Editing a nanobody against a Sistotremastrum DRBM domain-containing protein

The surface this nanobody covers, on a DRBM domain-containing protein from Sistotremastrum, has two parts. A stretch of beta strands displays glutamates, tyrosines and aliphatic side chains, and beside it a loop rich in small residues offers its backbone for hydrogen bonding. Every verdict on binding here comes from scoring a predicted interface, so structures and outcomes alike are computed, not measured.

Target sequence: MADFKAVILGHTFVSSTQKPYVTQLTELAAQNRVTLEWAEVREGPEQTTIWYCYPIVNGQAWASYNQAGSSKKEAKEKSAAETVRMLRRSNGGK

Starting nanobody: QVQLVESGGGLVQAEGSLRLSCLVSGDVFINVLMGWYRQAPGKQREFVARIIDEDRINYADSVRGRFTISKDNSKKTLYLQMGSLQPEDTAVYYCRLMLRYDYWGQGTQVTVSS

Residues are numbered sequentially along each chain, without an antibody scheme. In the starting model, the binder's CDR1 and CDR2 meet the target loop around Ala63 and Ser64, while CDR3 lies over the strands near target Glu37, Glu43 and Tyr54. Each trial edits the best binder so far, called the parent, and is compared with it.

Trial 1 combines p.Asn31Ile and p.Leu33Phe in CDR1, and the modelled interface deteriorates sharply. In the parent, Asn31 hydrogen bonds to target Ala63 and Ser64, and Leu33 rests against target Tyr54. The variant has no reliable placement. Isoleucine cannot make side-chain hydrogen bonds, a plausible cost, though the bulkier phenylalanine may also contribute.

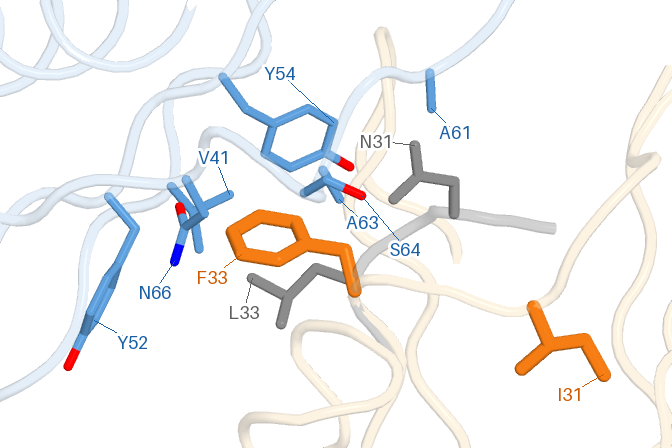
The edits p.Asn31Ile and p.Leu33Phe are overlaid on the parent's pose, with old side chains gray, new ones orange and target residues, including Tyr54, Ala63 and Ser64, blue. Dashes in these pictures mark polar contacts in a single prediction; the text goes by what most predictions agree on, which may be fewer bonds.

Trial 2, p.Arg100Leu in CDR3, gives a large predicted loss. The binder's arginine lies against target Glu37 and forms a salt bridge with it. Leucine has no charge to pair, which may matter in this parent, but the model is too uncertain to show what it does instead.

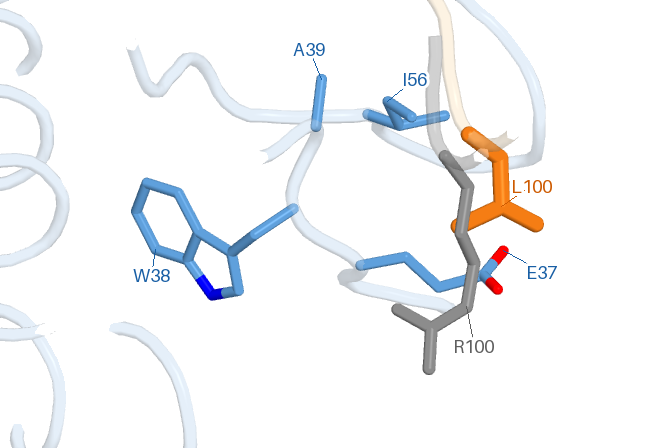
The edit p.Arg100Leu is shown with target Glu37 and Ile56.

Trial 3 brings together p.Val32Ile, p.Ile52Phe and p.Arg96Tyr, and is far inferior by the score. The parent's Val32 touches target Ala61, its Ile52 meets target Ala63 and Asn66, and its Arg96 pairs with target Glu43. No dependable pose emerges. Crowding at the loop and the missing charge are both possible causes.

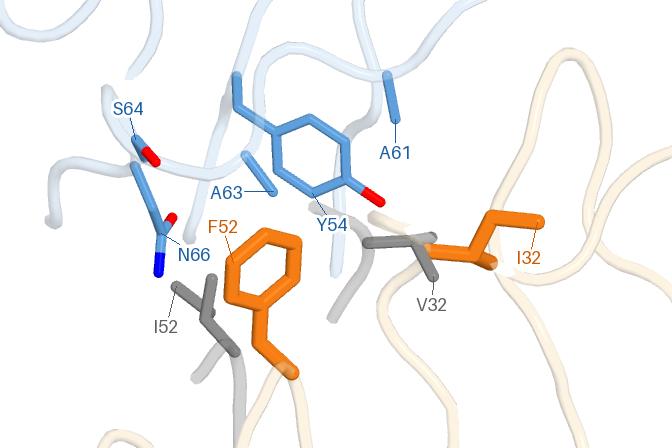
The edits p.Ile52Phe and p.Val32Ile appear with target Ala61, Ala63 and Asn66.

Trial 4 makes p.Ile52Val, p.Arg56Gln and p.Arg100Leu, and the modelled interface improves. In CDR2, Val52 keeps the contact with target Ala63 but gives up Asn66. Where binder Arg56 simply leaned on target Ser64, Gln56 hydrogen bonds to that residue's backbone and to target Asn66. Binder Leu100 trades the salt bridge for packing against target Glu37 and Ile56. Since that edit fared badly alone, the CDR2 changes appear to alter or offset its effect. All three are carried forward.

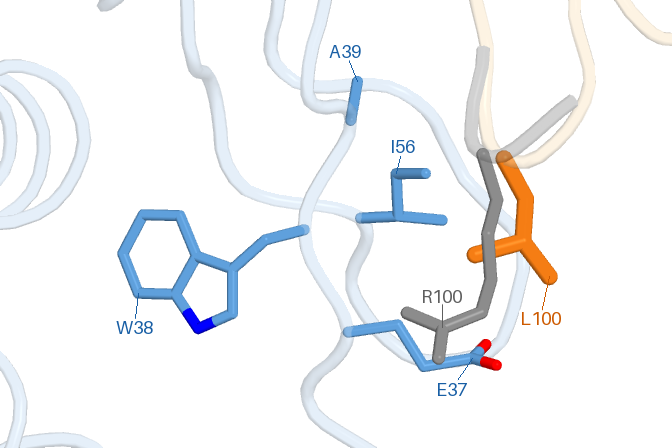
Target Glu37, Ala39 and Ile56 are drawn around p.Arg100Leu.

Trial 5, p.Asn31Val, is predicted to be strongly deleterious. The binder's asparagine uses its side-chain amide to bond with the backbone of target Ala63 and Serine 64, and with the serine's hydroxyl. Valine is similar in size but branched and nonpolar, and the variant cannot be placed with confidence. This single edit suggests that the amide's bonds help hold CDR1 on the loop.

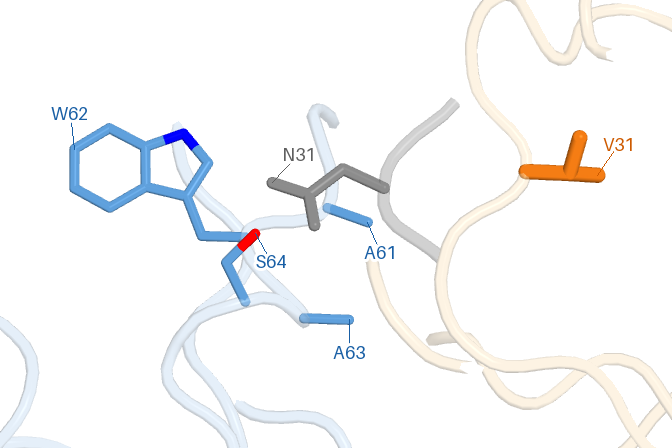
The edit p.Asn31Val is overlaid on the parent's pose beside target Ala61 through Ser64.

Trial 6 pairs p.Leu33His with p.Leu100Gln and yields a much poorer predicted binder. The parent's Leu33 sits against target Tyr54, and its Leu100 against target Glu37 and Ile56. Making both polar may weaken that packing, although the new contacts are unresolved.

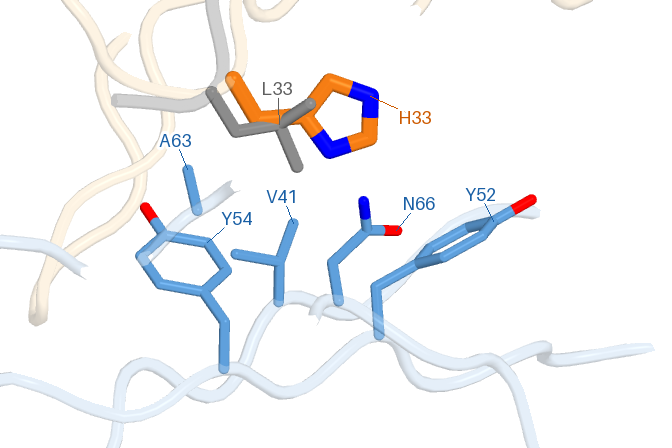
The edit p.Leu33His is shown with target Val41, Tyr52 and Tyr54.

In trial 7, p.Val32Gln, p.Leu33Met and p.Arg50Glu produce a large predicted loss. The first two change the residues touching target Ala61 and Tyr54. Binder Arg50, in CDR2, hydrogen bonds to target Tyr52 and in this parent also forms a salt bridge with target Glu43. A glutamate there could be repelled, but with three edits and no trustworthy pose, the cause stays open.

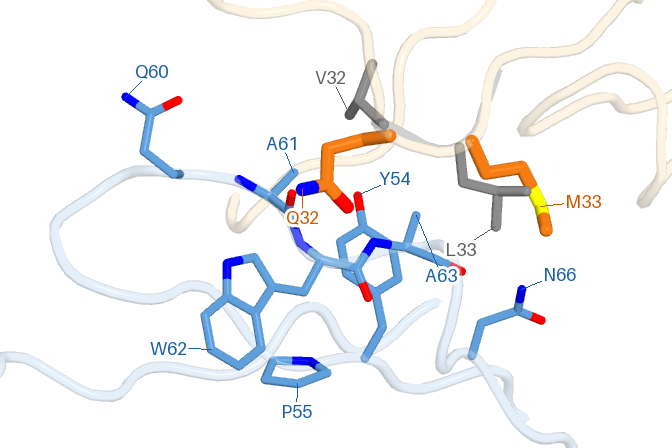
The edits p.Val32Gln and p.Leu33Met are overlaid on the parent's pose near target Tyr54 and Ala61.

Trial 8 introduces p.Arg50Ala, p.Arg96Val and p.Met98Arg, and is far inferior by the score. It removes both arginines that pair with target Glu43, and puts a charge where the binder's methionine lies against hydrophobic target Val41. Either change could explain why the model finds no settled arrangement.

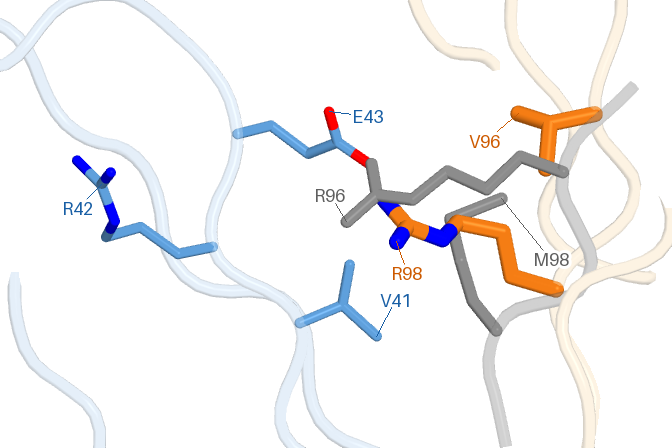
The edits p.Met98Arg and p.Arg96Val appear with target Val41, Arg42 and Glu43.

With p.Ile30Leu and p.Asn31Tyr in trial 9, the modelled interface deteriorates badly. Binder Ile30 only grazes target Ala61, whereas its neighbor Asn31 is closely bonded to the loop. Swapping that small amide for a large ring seems the likelier problem, though the variant's position is uncertain.

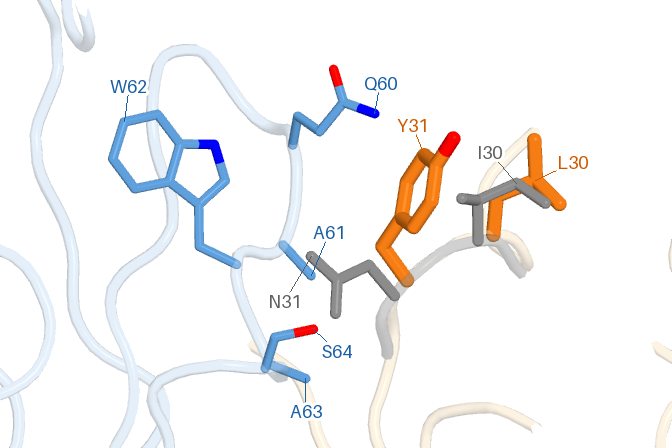
The edits p.Asn31Tyr and p.Ile30Leu are shown beside target Gln60 through Ser64.

Trial 10 applies p.Asn31His and p.Leu100Arg, giving a much poorer predicted binder. Binder His31 keeps the backbone-to-backbone hydrogen bond with target Ala63 but loses the asparagine's side-chain bonds and packing. Binder Arg100 regains the salt bridge to target Glu37 without the leucine's packing. Meanwhile, binder Gln56 loses its bond to target Asn66 and settles against Ser64. The restored charge pair apparently cannot make up for these losses.

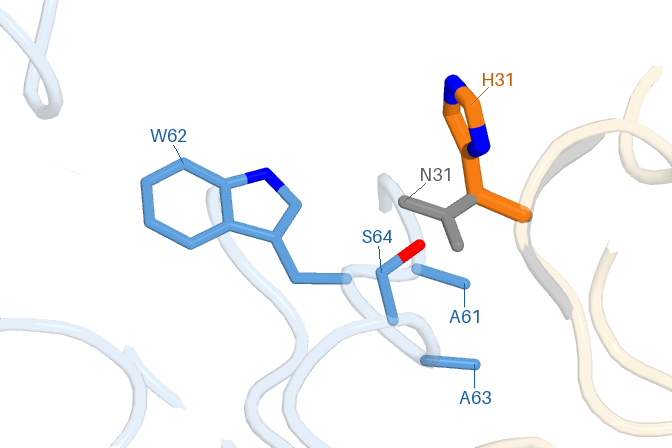
The edit p.Asn31His is shown with target Ala61 through Ser64.

Trial 11 combines p.Leu33Val, p.Val52Glu and p.Met98Pro, and is predicted to be highly deleterious. In the parent, these positions touch target Tyr54, Ala63 and Val41 respectively, and the Met98 backbone also hydrogen bonds to Tyr54. Proline could distort that backbone while the other edits disturb nonpolar packing, but there is no reliable structure to confirm it.

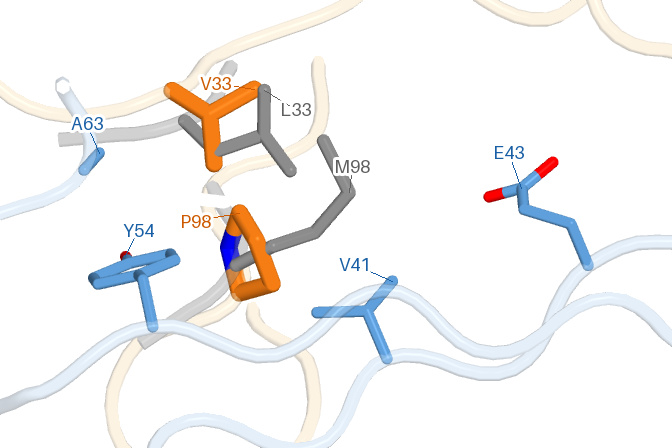
The edits p.Met98Pro and p.Leu33Val are overlaid on the parent's pose near target Val41 and Tyr54.

Trial 12, p.Arg50Phe, brings a large predicted loss. The new ring rests against target Tyr52, but the arginine's hydrogen bond to that tyrosine and its salt bridge to target Glu43 are gone. Packing alone seems a poor substitute for those polar contacts.

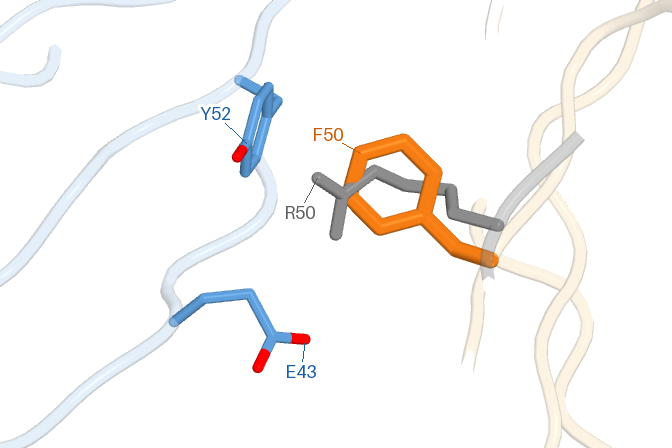
The edit p.Arg50Phe appears with target Glu43 and Tyr52.

Trial 13, p.Ile30Val, is predicted to be roughly neutral. Either side chain only brushes target Ala61, so trimming a carbon probably changes little at the interface. The parent keeps Ile30.

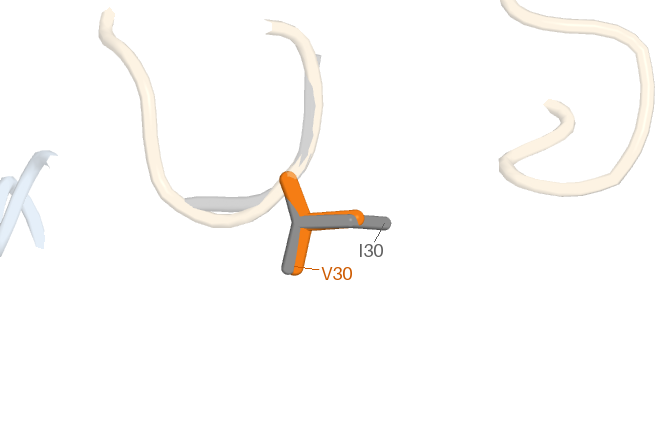
The edit p.Ile30Val is shown, with no target residue near enough to draw.

Trial 14 makes p.Leu33Lys and is far inferior by the score. A long, charged side chain replaces the leucine lying against target Tyr54, and no convincing pose results. As the edit stands alone, it suggests that this spot favors leucine's compact hydrophobic shape.

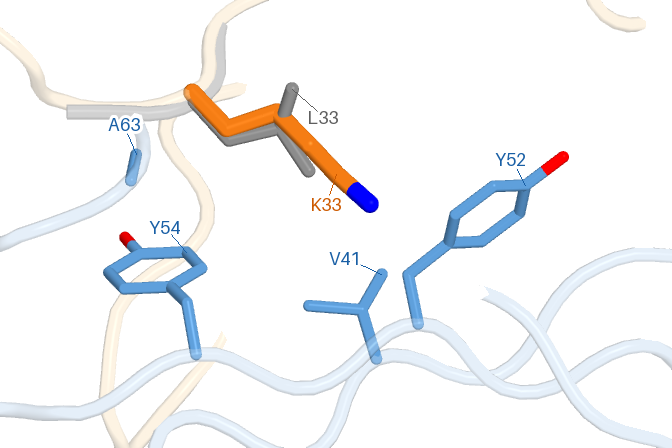
The edit p.Leu33Lys is overlaid on the parent's pose with target Val41, Tyr52 and Tyr54.

In trial 15, p.Ile30Thr, p.Asn31Asp and p.Val32Lys make the modelled interface deteriorate steeply. All three positions lie by target Ala61 in the parent. Aspartate resembles asparagine in shape but lacks its side-chain hydrogen bond donor, and lysine brings charge to a small nonpolar contact. Both are plausible costs, though the variant's placement is unresolved.

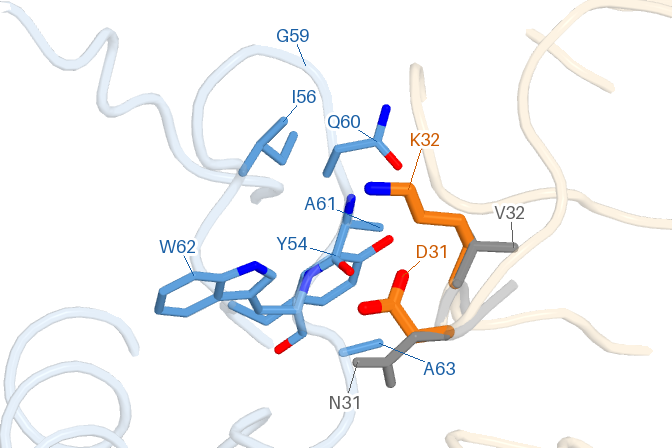
The edits p.Asn31Asp and p.Val32Lys are overlaid on the parent's pose near target Ala61, Trp62 and Ala63.

Trial 16 pairs p.Asp55Ser with p.Ile57Thr in CDR2 and yields a better predicted binder. Neither position holds a consistent contact with the target before or after, so the contacts do not explain the gain. Both edits join the parent.

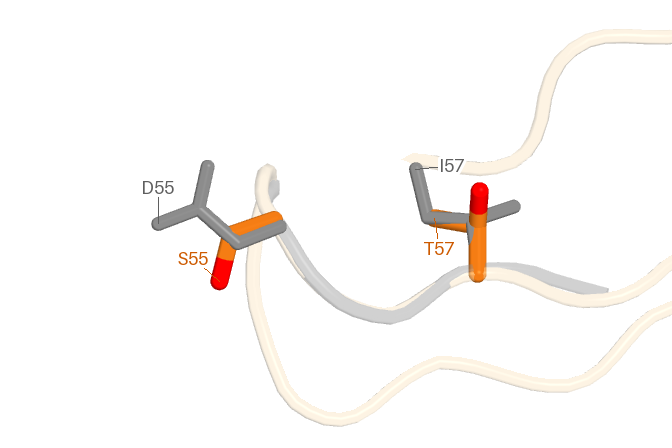
The edits p.Asp55Ser and p.Ile57Thr are shown, with no target residue near enough to draw.

Trial 17 introduces p.Val32Pro, p.Leu33Tyr and p.Val52Ile, for a large predicted loss. The parent's residues meet target Ala61, Tyr54 and Ala63 respectively, while the variant cannot be positioned reliably. The starting design accommodated Ile52, so a constrained backbone or added bulk in CDR1 is the likelier cause.

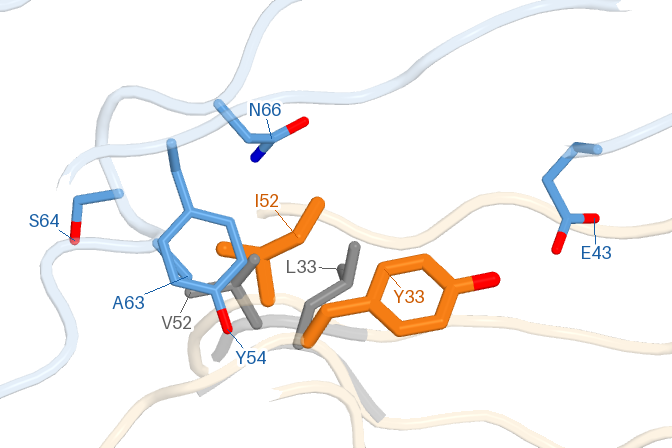
The edits p.Leu33Tyr and p.Val52Ile are overlaid on the parent's pose with target Tyr54, Ala63 and Asn66.

Trial 18, p.Leu99Ser in CDR3, is superior by the score. The leucine packs against target Tyr54 and Ile56, whereas the small, polar serine only skims those two and target Ala39 and Glu40. Lighter contact does not by itself explain the gain, though a smaller residue might let CDR3 settle more easily. The edit is kept.

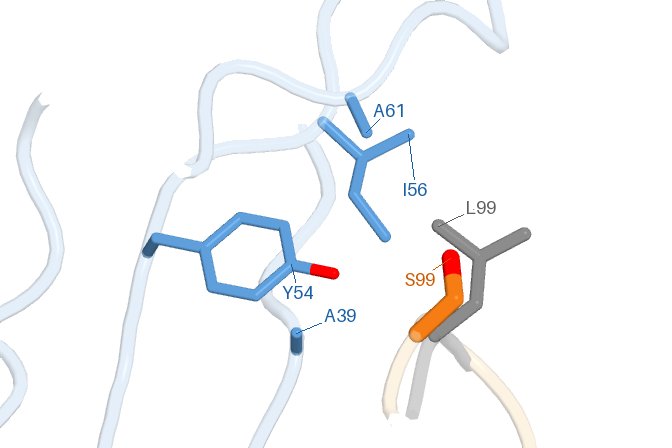
The edit p.Leu99Ser appears with target Ala39, Tyr54 and Ile56.

The best design overall carries p.Ile52Val, p.Asp55Ser, p.Arg56Gln, p.Ile57Thr, p.Leu99Ser and p.Arg100Leu. It is a far better predicted binder than the start, and its interface is modelled with confidence.

Final nanobody: QVQLVESGGGLVQAEGSLRLSCLVSGDVFINVLMGWYRQAPGKQREFVARIVDESQTNYADSVRGRFTISKDNSKKTLYLQMGSLQPEDTAVYYCRLMSLYDYWGQGTQVTVSS

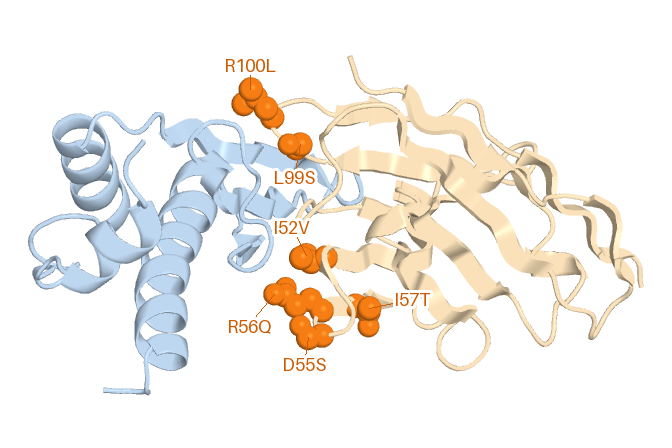
The whole final complex is shown with the target pale blue, the binder pale orange and the side chains that differ from the start as orange spheres.

At the target's loop, the predictions favor amides and small hydrophobic side chains. Binder Asn31 bonds to target Ala63 and Ser64, binder Gln56 bonds to target Ser64 and Asn66, and valines at binder positions 32 and 52 cover target Ala61 and Ala63. On the strands, they favor surrounding target Glu43 with the binder's positively charged Arg50 and Arg96 and its framework Tyr37. Hydrophobic packing supplies the rest, with binder Leu33, Met98 and Leu100 on target Tyr54, Val41 and Ile56 respectively, although Leu100 is favored only alongside Val52 and Gln56. Small polar residues suit binder position 99 and, as a pair, positions 55 and 57.

The clearest things to avoid in the binder are losing the amide at 31, putting lysine at 33 and trading the arginine at 50 for a nonpolar ring. The predictions also disfavor every variant altered at 32, 96 or 98, but those positions change only in combination with others, so their individual importance is less certain.